Engineer: The target is a DUF2513 domain-containing protein from Clostridia, possibly just one domain of it.

Target sequence: MNVNEKIISTKTELLETIKQGVNILDYIKDERDIDFVTNAIVIEKNDEDSYYEETAEIVFKSILYYVLFTDGETKTLNRCKEIAKYGINGIDGINKIRDLVANEERANILFKPVEIASEATAKAVFEKLNERLSKI

Starting binder: KKKIDKDIKEEAEEAYKEFIKALTKLLEKMKELYKEYNESGKDDPDILKQFIKVVKEIASLIWDYKEKIKKLLD

Here is the predicted structure of the unmutated complex.
Amino acid sequence: MNVNEKIISTKTELLETIKQGVNILDYIKDERDIDFVTNAIVIEKNDEDSYYEETAEIVFKSILYYVLFTDGETKTLNRCKEIAKYGINGIDGINKIRDLVANEERANILFKPVEIASEATAKAVFEKLNERLSKI
Amino acid sequence: KKKIDKDIKEEAEEAYKEFIKALTKLLEKMKELYKEYNESGKDDPDILKQFIKVVKEIASLIWDYKEKIKKLLD
């Protein structure tokens, strides 16, 4: 991922860049940048909950596609965090997210795994996602 | 300019056919995995993982198609 002539390629570098107040969404150029951002933020090497973590990553990716490619949306990580917080509020909050992401084709399809999951799994997924997003 | 427009149209039609063919196969796979997941009582992590993989493939396919069309239209 290229930020102002710097190649950002690690989680540590990405987190430092975010801490400096850079809006990293402005520098996403391709699918690889999206995959880097979602993996770096959500996936931790030694997490025992890898089952929920993979689904949490794809939910974040859905939200990120929605924010990046929907006209009129605020293209920031804070907006992504705001949307992800809806999912803490049970099925009504999850349905709010679903209605937003339905407006972008890739966001819509990427949301399907959490949509089809059991209520218990969906709850765990959003708890994991919001825990990871609280760190940035 | 007429020859360029005809060539662009032909490429766009071929790209669409390829996209629809690939998309249809992935959507069928997604439907099968969803059925299997429901029959498992929504409790089989391996089926959900396979479903996630197929969903990622669909998103990537849409990305590639949109980029191809964007390049054709400048």

Analyst: All structures and binding effects here are computed predictions, not measurements.

Engineer: The first round is A59->L + W63->D. Binder A59 rests on target R106 and L110, and W63 on target D30, E31, I34, Y65, F69 and R106. Is binding predicted to drop?

Analyst: Yes, sharply. L59 adds target I109, but D63 trades tryptophan's broad packing for a salt bridge to R106 and a like charge beside E31. That trade looks costly, though either change could be responsible.

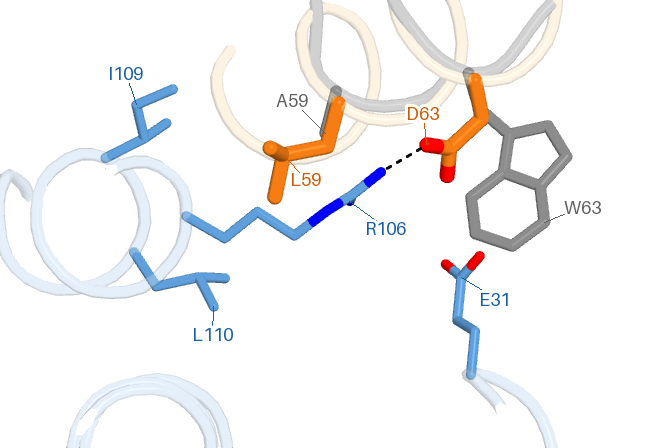
A59->L + W63->D near target E31, R106, I109 and L110, with the old binder overlaid on the new pose, old side chains gray, new ones orange and target residues blue. The close-ups each come from a single predicted structure, whose polar contacts are dashed; only those that persist from model to model count as bonds in the text.

Engineer: Binder F51 lies against target K112, P113 and I116. Does F51->M tighten or loosen binding?

Analyst: It loosens greatly, by the prediction. Methionine keeps only I116, so a flexible chain seems a poor substitute for the flat ring.

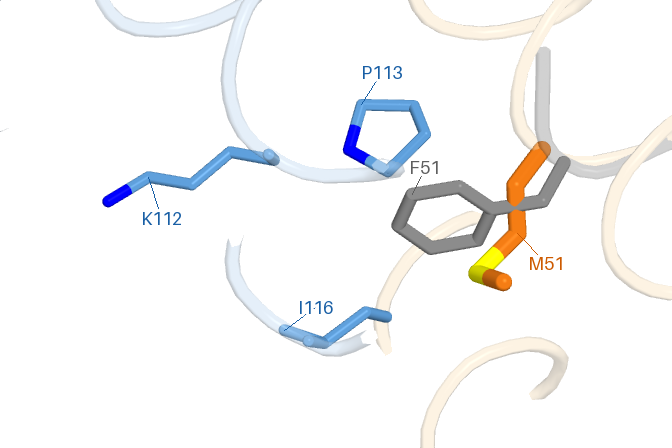
F51->M beside target K112, P113 and I116.

Engineer: Binder K56 touches target I58 and sits near the like charge of K61. Would K56->G bind less well?

Analyst: No, about as well in the model. Glycine only grazes target I58 and L110. Losing packing may be offset by losing repulsion.

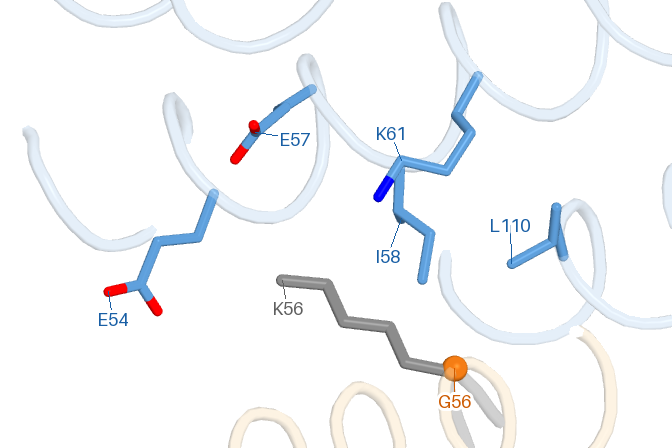
K56->G near target I58, K61 and L110.

Engineer: Binder K49 leans on target E54. Your verdict on K49->Q: tighter, looser or the same?

Analyst: The same, as computed. Glutamine hydrogen-bonds to E54, so a positive charge seems unnecessary here.

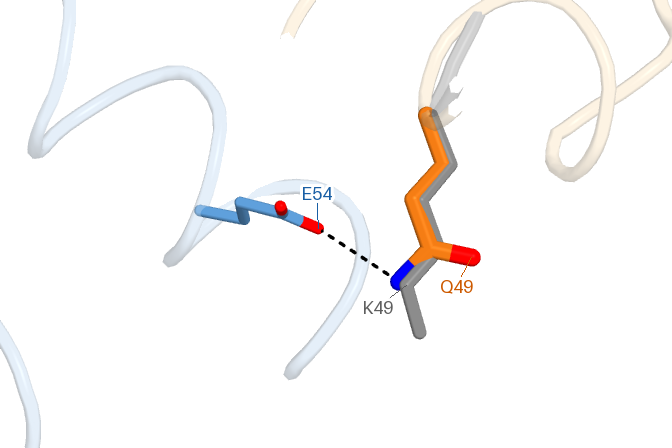
K49->Q beside target E54.

Engineer: Binder Y37 contacts target I116, and V55 contacts target I109 and P113. How does binding shift, if at all, with Y37->D + V55->I?

Analyst: The prediction shifts far downward. I55 adds target I58 and L110, but D37 makes no lasting contact. Removing the ring from hydrophobic I116 is a plausible cause, though this pair can't establish it.

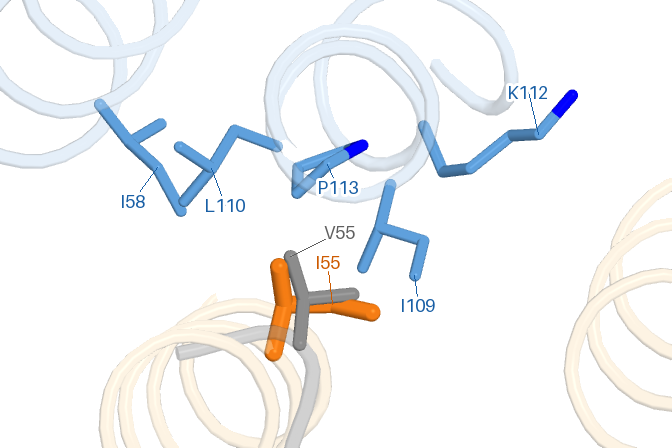
V55->I among target I58, I109, L110 and P113.

Engineer: Binder L48 sits against target Y51 and P113. Assume L48->H is introduced. Is binding predicted to drop?

Analyst: No, it's predicted to rise, and this becomes the current lead. Histidine keeps both contacts, reaches target T55 and I116, and hydrogen-bonds to Y51 and the P113 backbone. A ring probably fits this partly polar site better than leucine.

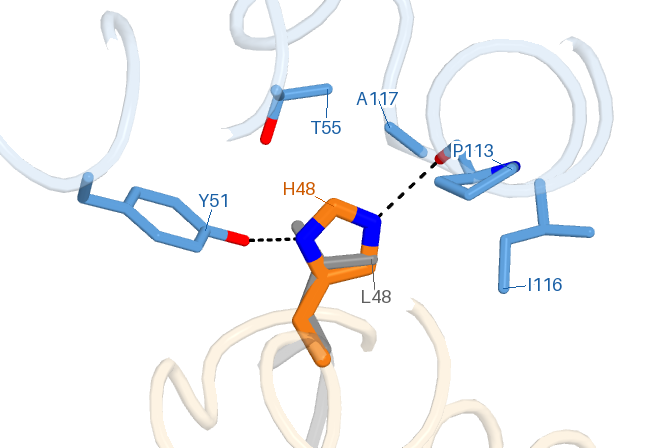
L48->H among target Y51, T55, P113 and I116.

Engineer: Back to binder F51, on target K112, P113 and I116. Is binding tightened or loosened by F51->N?

Analyst: Much loosened, by the look of the model, which can't place the binder confidently. As with methionine, losing the ring's broad nonpolar face is the likely cause.

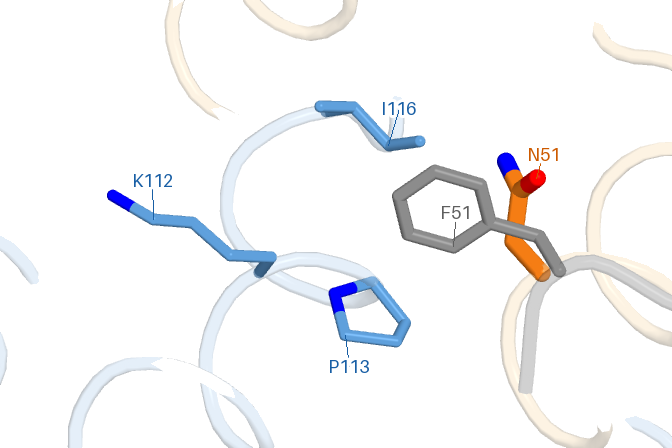
F51->N with target K112, P113 and I116.

Engineer: Binder P45 touches target Y51, and I52 touches target E54, T55 and P113. Would P45->R + I52->M bind less well than the current lead?

Analyst: No, it's predicted to bind better, so both changes carry forward. R45 keeps target Y51 and forms a salt bridge with D49, while M52 spans target Y51, T55, I58 and P113. The charge pair or methionine's reach could each help.

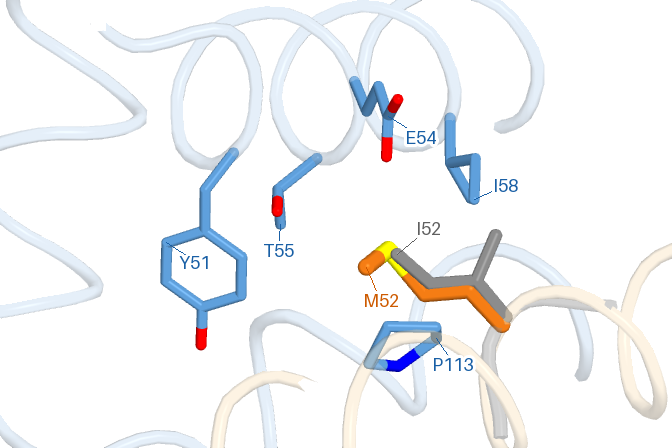
I52->M among target Y51, T55, I58 and P113.

Engineer: Binder V55 meets target I109 and P113, and K66 meets target R106. Your verdict on V55->L + K66->E?

Analyst: Looser, the model says, so the current lead stands. L55 gains no new partners, and E66 pairs with target R106 but sits near negative E105. Repulsion or leucine's shape may be to blame.

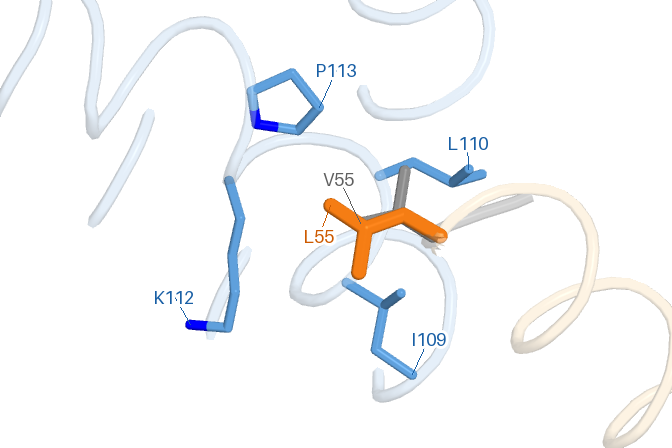
V55->L near target I109 and P113.

Engineer: How does binding shift with V55->I + A59->N? Binder V55 is on target I109 and P113, and A59 on target R106 and L110.

Analyst: Steeply downward in the prediction, with no reliable bound arrangement. Enlarging two residues a helical turn apart may crowd the interface, but there are no contacts to confirm that.

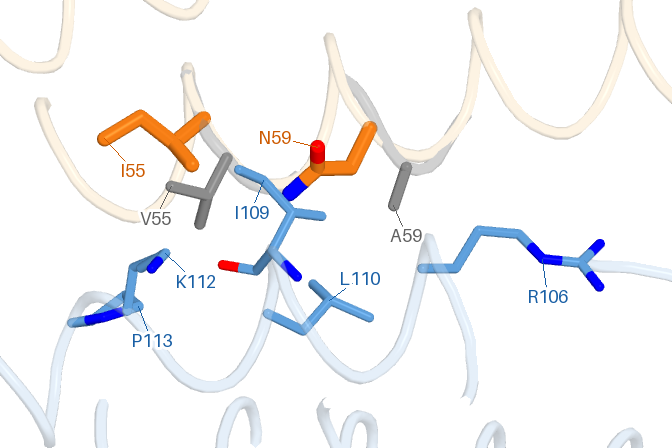
V55->I + A59->N overlaid on the earlier design's pose, near target R106, I109, L110 and P113.

Engineer: Binder H48 hydrogen-bonds to target Y51 and the P113 backbone, and K49 now rests on that tyrosine. With H48->F + K49->R, is binding predicted to drop?

Analyst: No, it's predicted to stay level. F48 contacts target Y51, T55, P113, I116 and A117, while R49 hydrogen-bonds to target S50 and pairs with E54. These gains may replace histidine's hydrogen bonds. The current lead is unchanged.

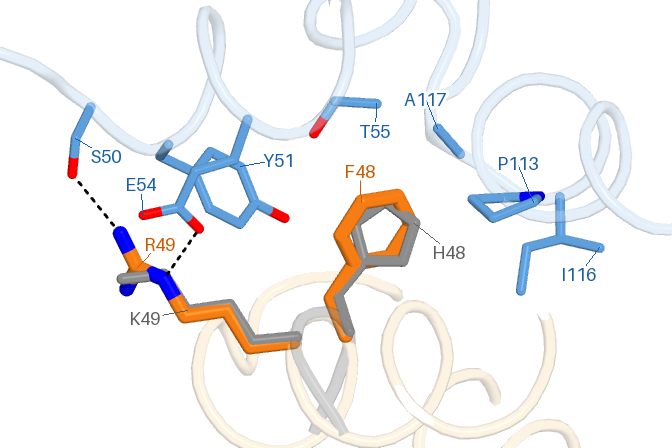
H48->F + K49->R near target S50, Y51, E54, P113 and I116.

Engineer: Binder W63 covers target D30, E31, I34, Y65 and F69, and K66 touches target R106. Does W63->Y + K66->F tighten or loosen binding?

Analyst: Neither, as modelled. Y63 contacts target D30, E31, Y65 and R106 and hydrogen-bonds to the E31 backbone, while F66 stays on R106. Another aromatic can apparently do tryptophan's job.

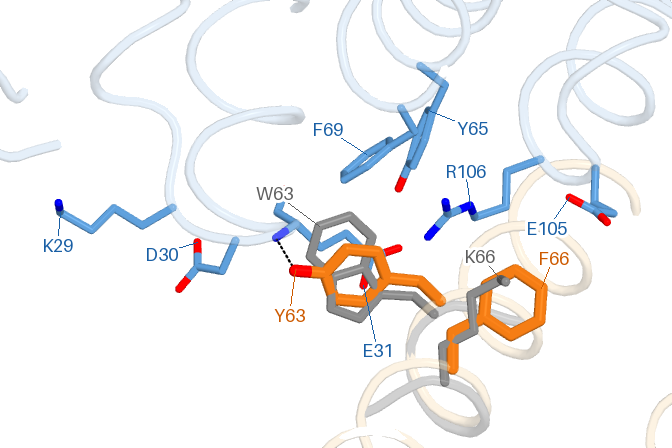
W63->Y + K66->F near target D30, E31, Y65 and R106.

Engineer: Binder Y37 lies on target I116 and A117, and K49 on target Y51. Would Y37->F + K49->Y bind less well?

Analyst: No, the expected binding is similar. F37 keeps target I116, suggesting the hydroxyl is dispensable. Y49 touches target Y51 and E54 and hydrogen-bonds to the Y51 backbone, with no net gain.

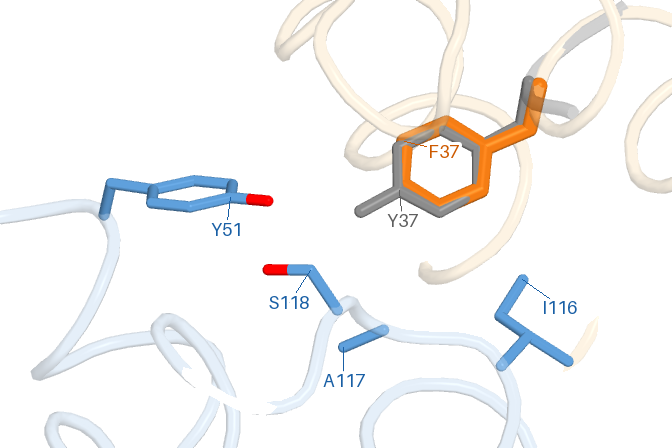
Y37->F near target I116 and A117.

Engineer: Binder Y34 also touches target I116. Your verdict on Y34->K?

Analyst: The same predicted binding. Lysine still reaches I116, presumably through its hydrocarbon stem, so this position seems not to need a ring.

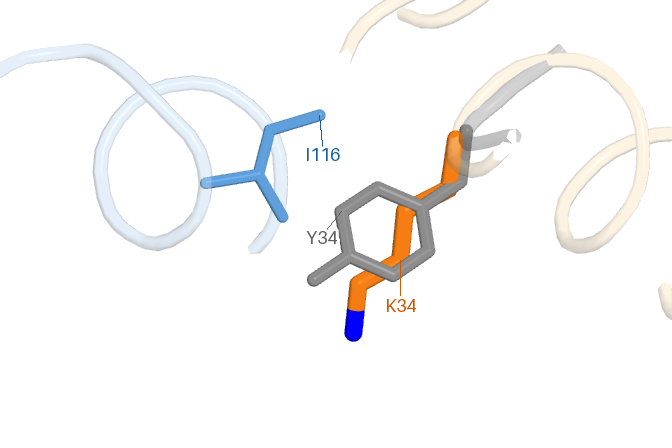
Y34->K beside target I116.

Engineer: Binder M30 contacts target I109, and V55 contacts target I109 and P113. How does binding shift with M30->T + V55->Q?

Analyst: It doesn't shift appreciably in the model. T30 loses steady contact, while Q55 keeps both of valine's partners. Methionine's contact looks expendable, and position 55 can evidently accept a longer, polar chain.

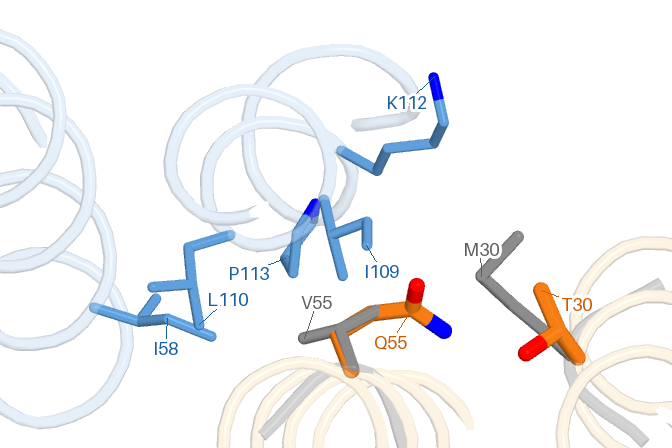
M30->T + V55->Q near target I109 and P113.

Engineer: Binder R45 pairs with target D49 and touches Y51, while A59 sits on target R106 and L110. Assume R45->Y + A59->S. Is binding predicted to drop?

Analyst: Yes, heavily. Y45 contacts target Y51, Y52 and T121, but S59 only skims the target. The binder moves, and its Y37 and K42 lose their hold around target I116. That displacement probably hurts, though either change could cause it.

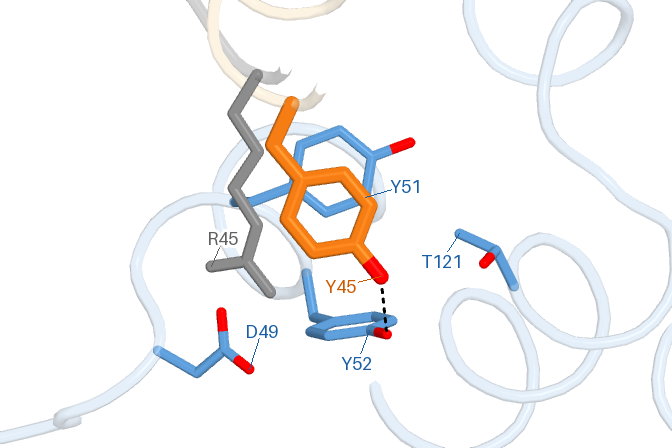
R45->Y near target D49, Y51, Y52 and T121.

Engineer: Again from binder R45, on target D49 and Y51: is binding tightened or loosened by R45->H?

Analyst: Seemingly neither, in the prediction. Histidine keeps Y51 without the salt bridge, so that bridge looks optional. This hints that M52 mattered in the earlier gain, though it never appears as a lone change.

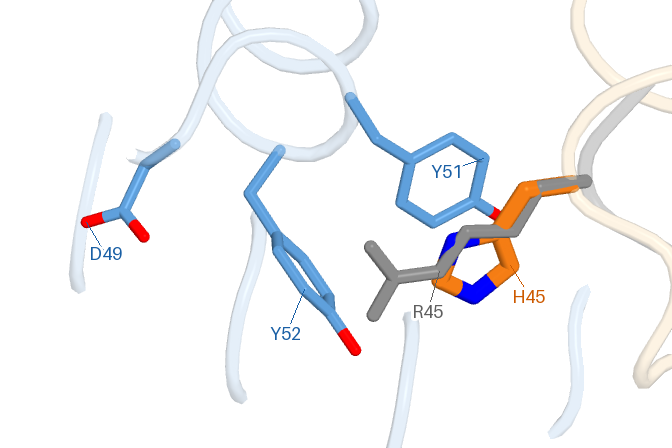
R45->H near target D49 and Y51.

Engineer: Binder Y37 rests on target I116 and A117. Would Y37->V bind less well than the current lead?

Analyst: Yes, far less well, as computed. Valine has no stable contact, and binder K42 loses the target's I116 backbone and S118. Since phenylalanine is tolerated and aspartate accompanies a large drop, the ring's reach probably holds this end in place.

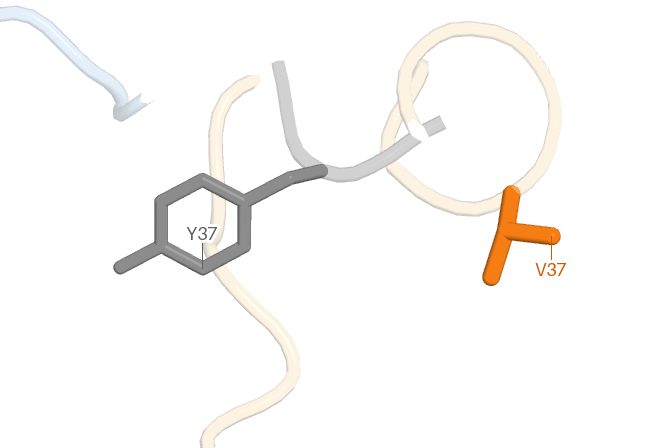
Y37->V with the old binder overlaid on the new pose and no target residue close enough to draw.

Engineer: Which design is best overall?

Analyst: The one carrying P45->R + L48->H + I52->M. It is predicted to bind far better than the starting binder, with a confidently modelled interface.

Final binder: KKKIDKDIKEEAEEAYKEFIKALTKLLEKMKELYKEYNESGKDDRDIHKQFMKVVKEIASLIWDYKEKIKKLLD

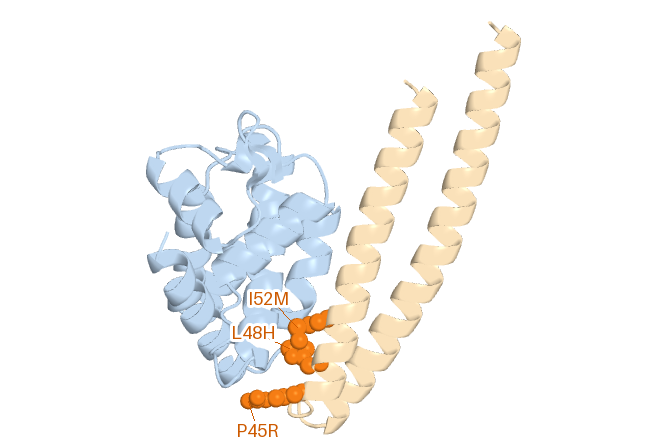
The final complex, with the target pale blue, the binder pale orange and the side chains that differ from the start as orange spheres.

Engineer: So what does this target want from a binder?

Analyst: The predictions favor aromatic rings at binder positions 37 and 51, covering the target surface around P113 and I116. They favor a ring at 48, between target Y51 and P113, with histidine best supported. Methionine at 52, paired with arginine or histidine at 45, extends the contact along target Y51, T55 and I58.

They also favor an aromatic at binder 63, against target E31 and Y65, and alanine at 59, against target R106 and L110. That evidence comes from paired changes, but every variant replacing the alanine fares much worse. Binder positions 30, 34, 49 and 56 look permissive, and 55 accepts valine or glutamine.

The clearest thing to avoid is losing the ring at binder 37 or 51. Isoleucine or leucine at 55, and acidic residues facing target E31 or E105, are also suspect, though each appears only alongside another change.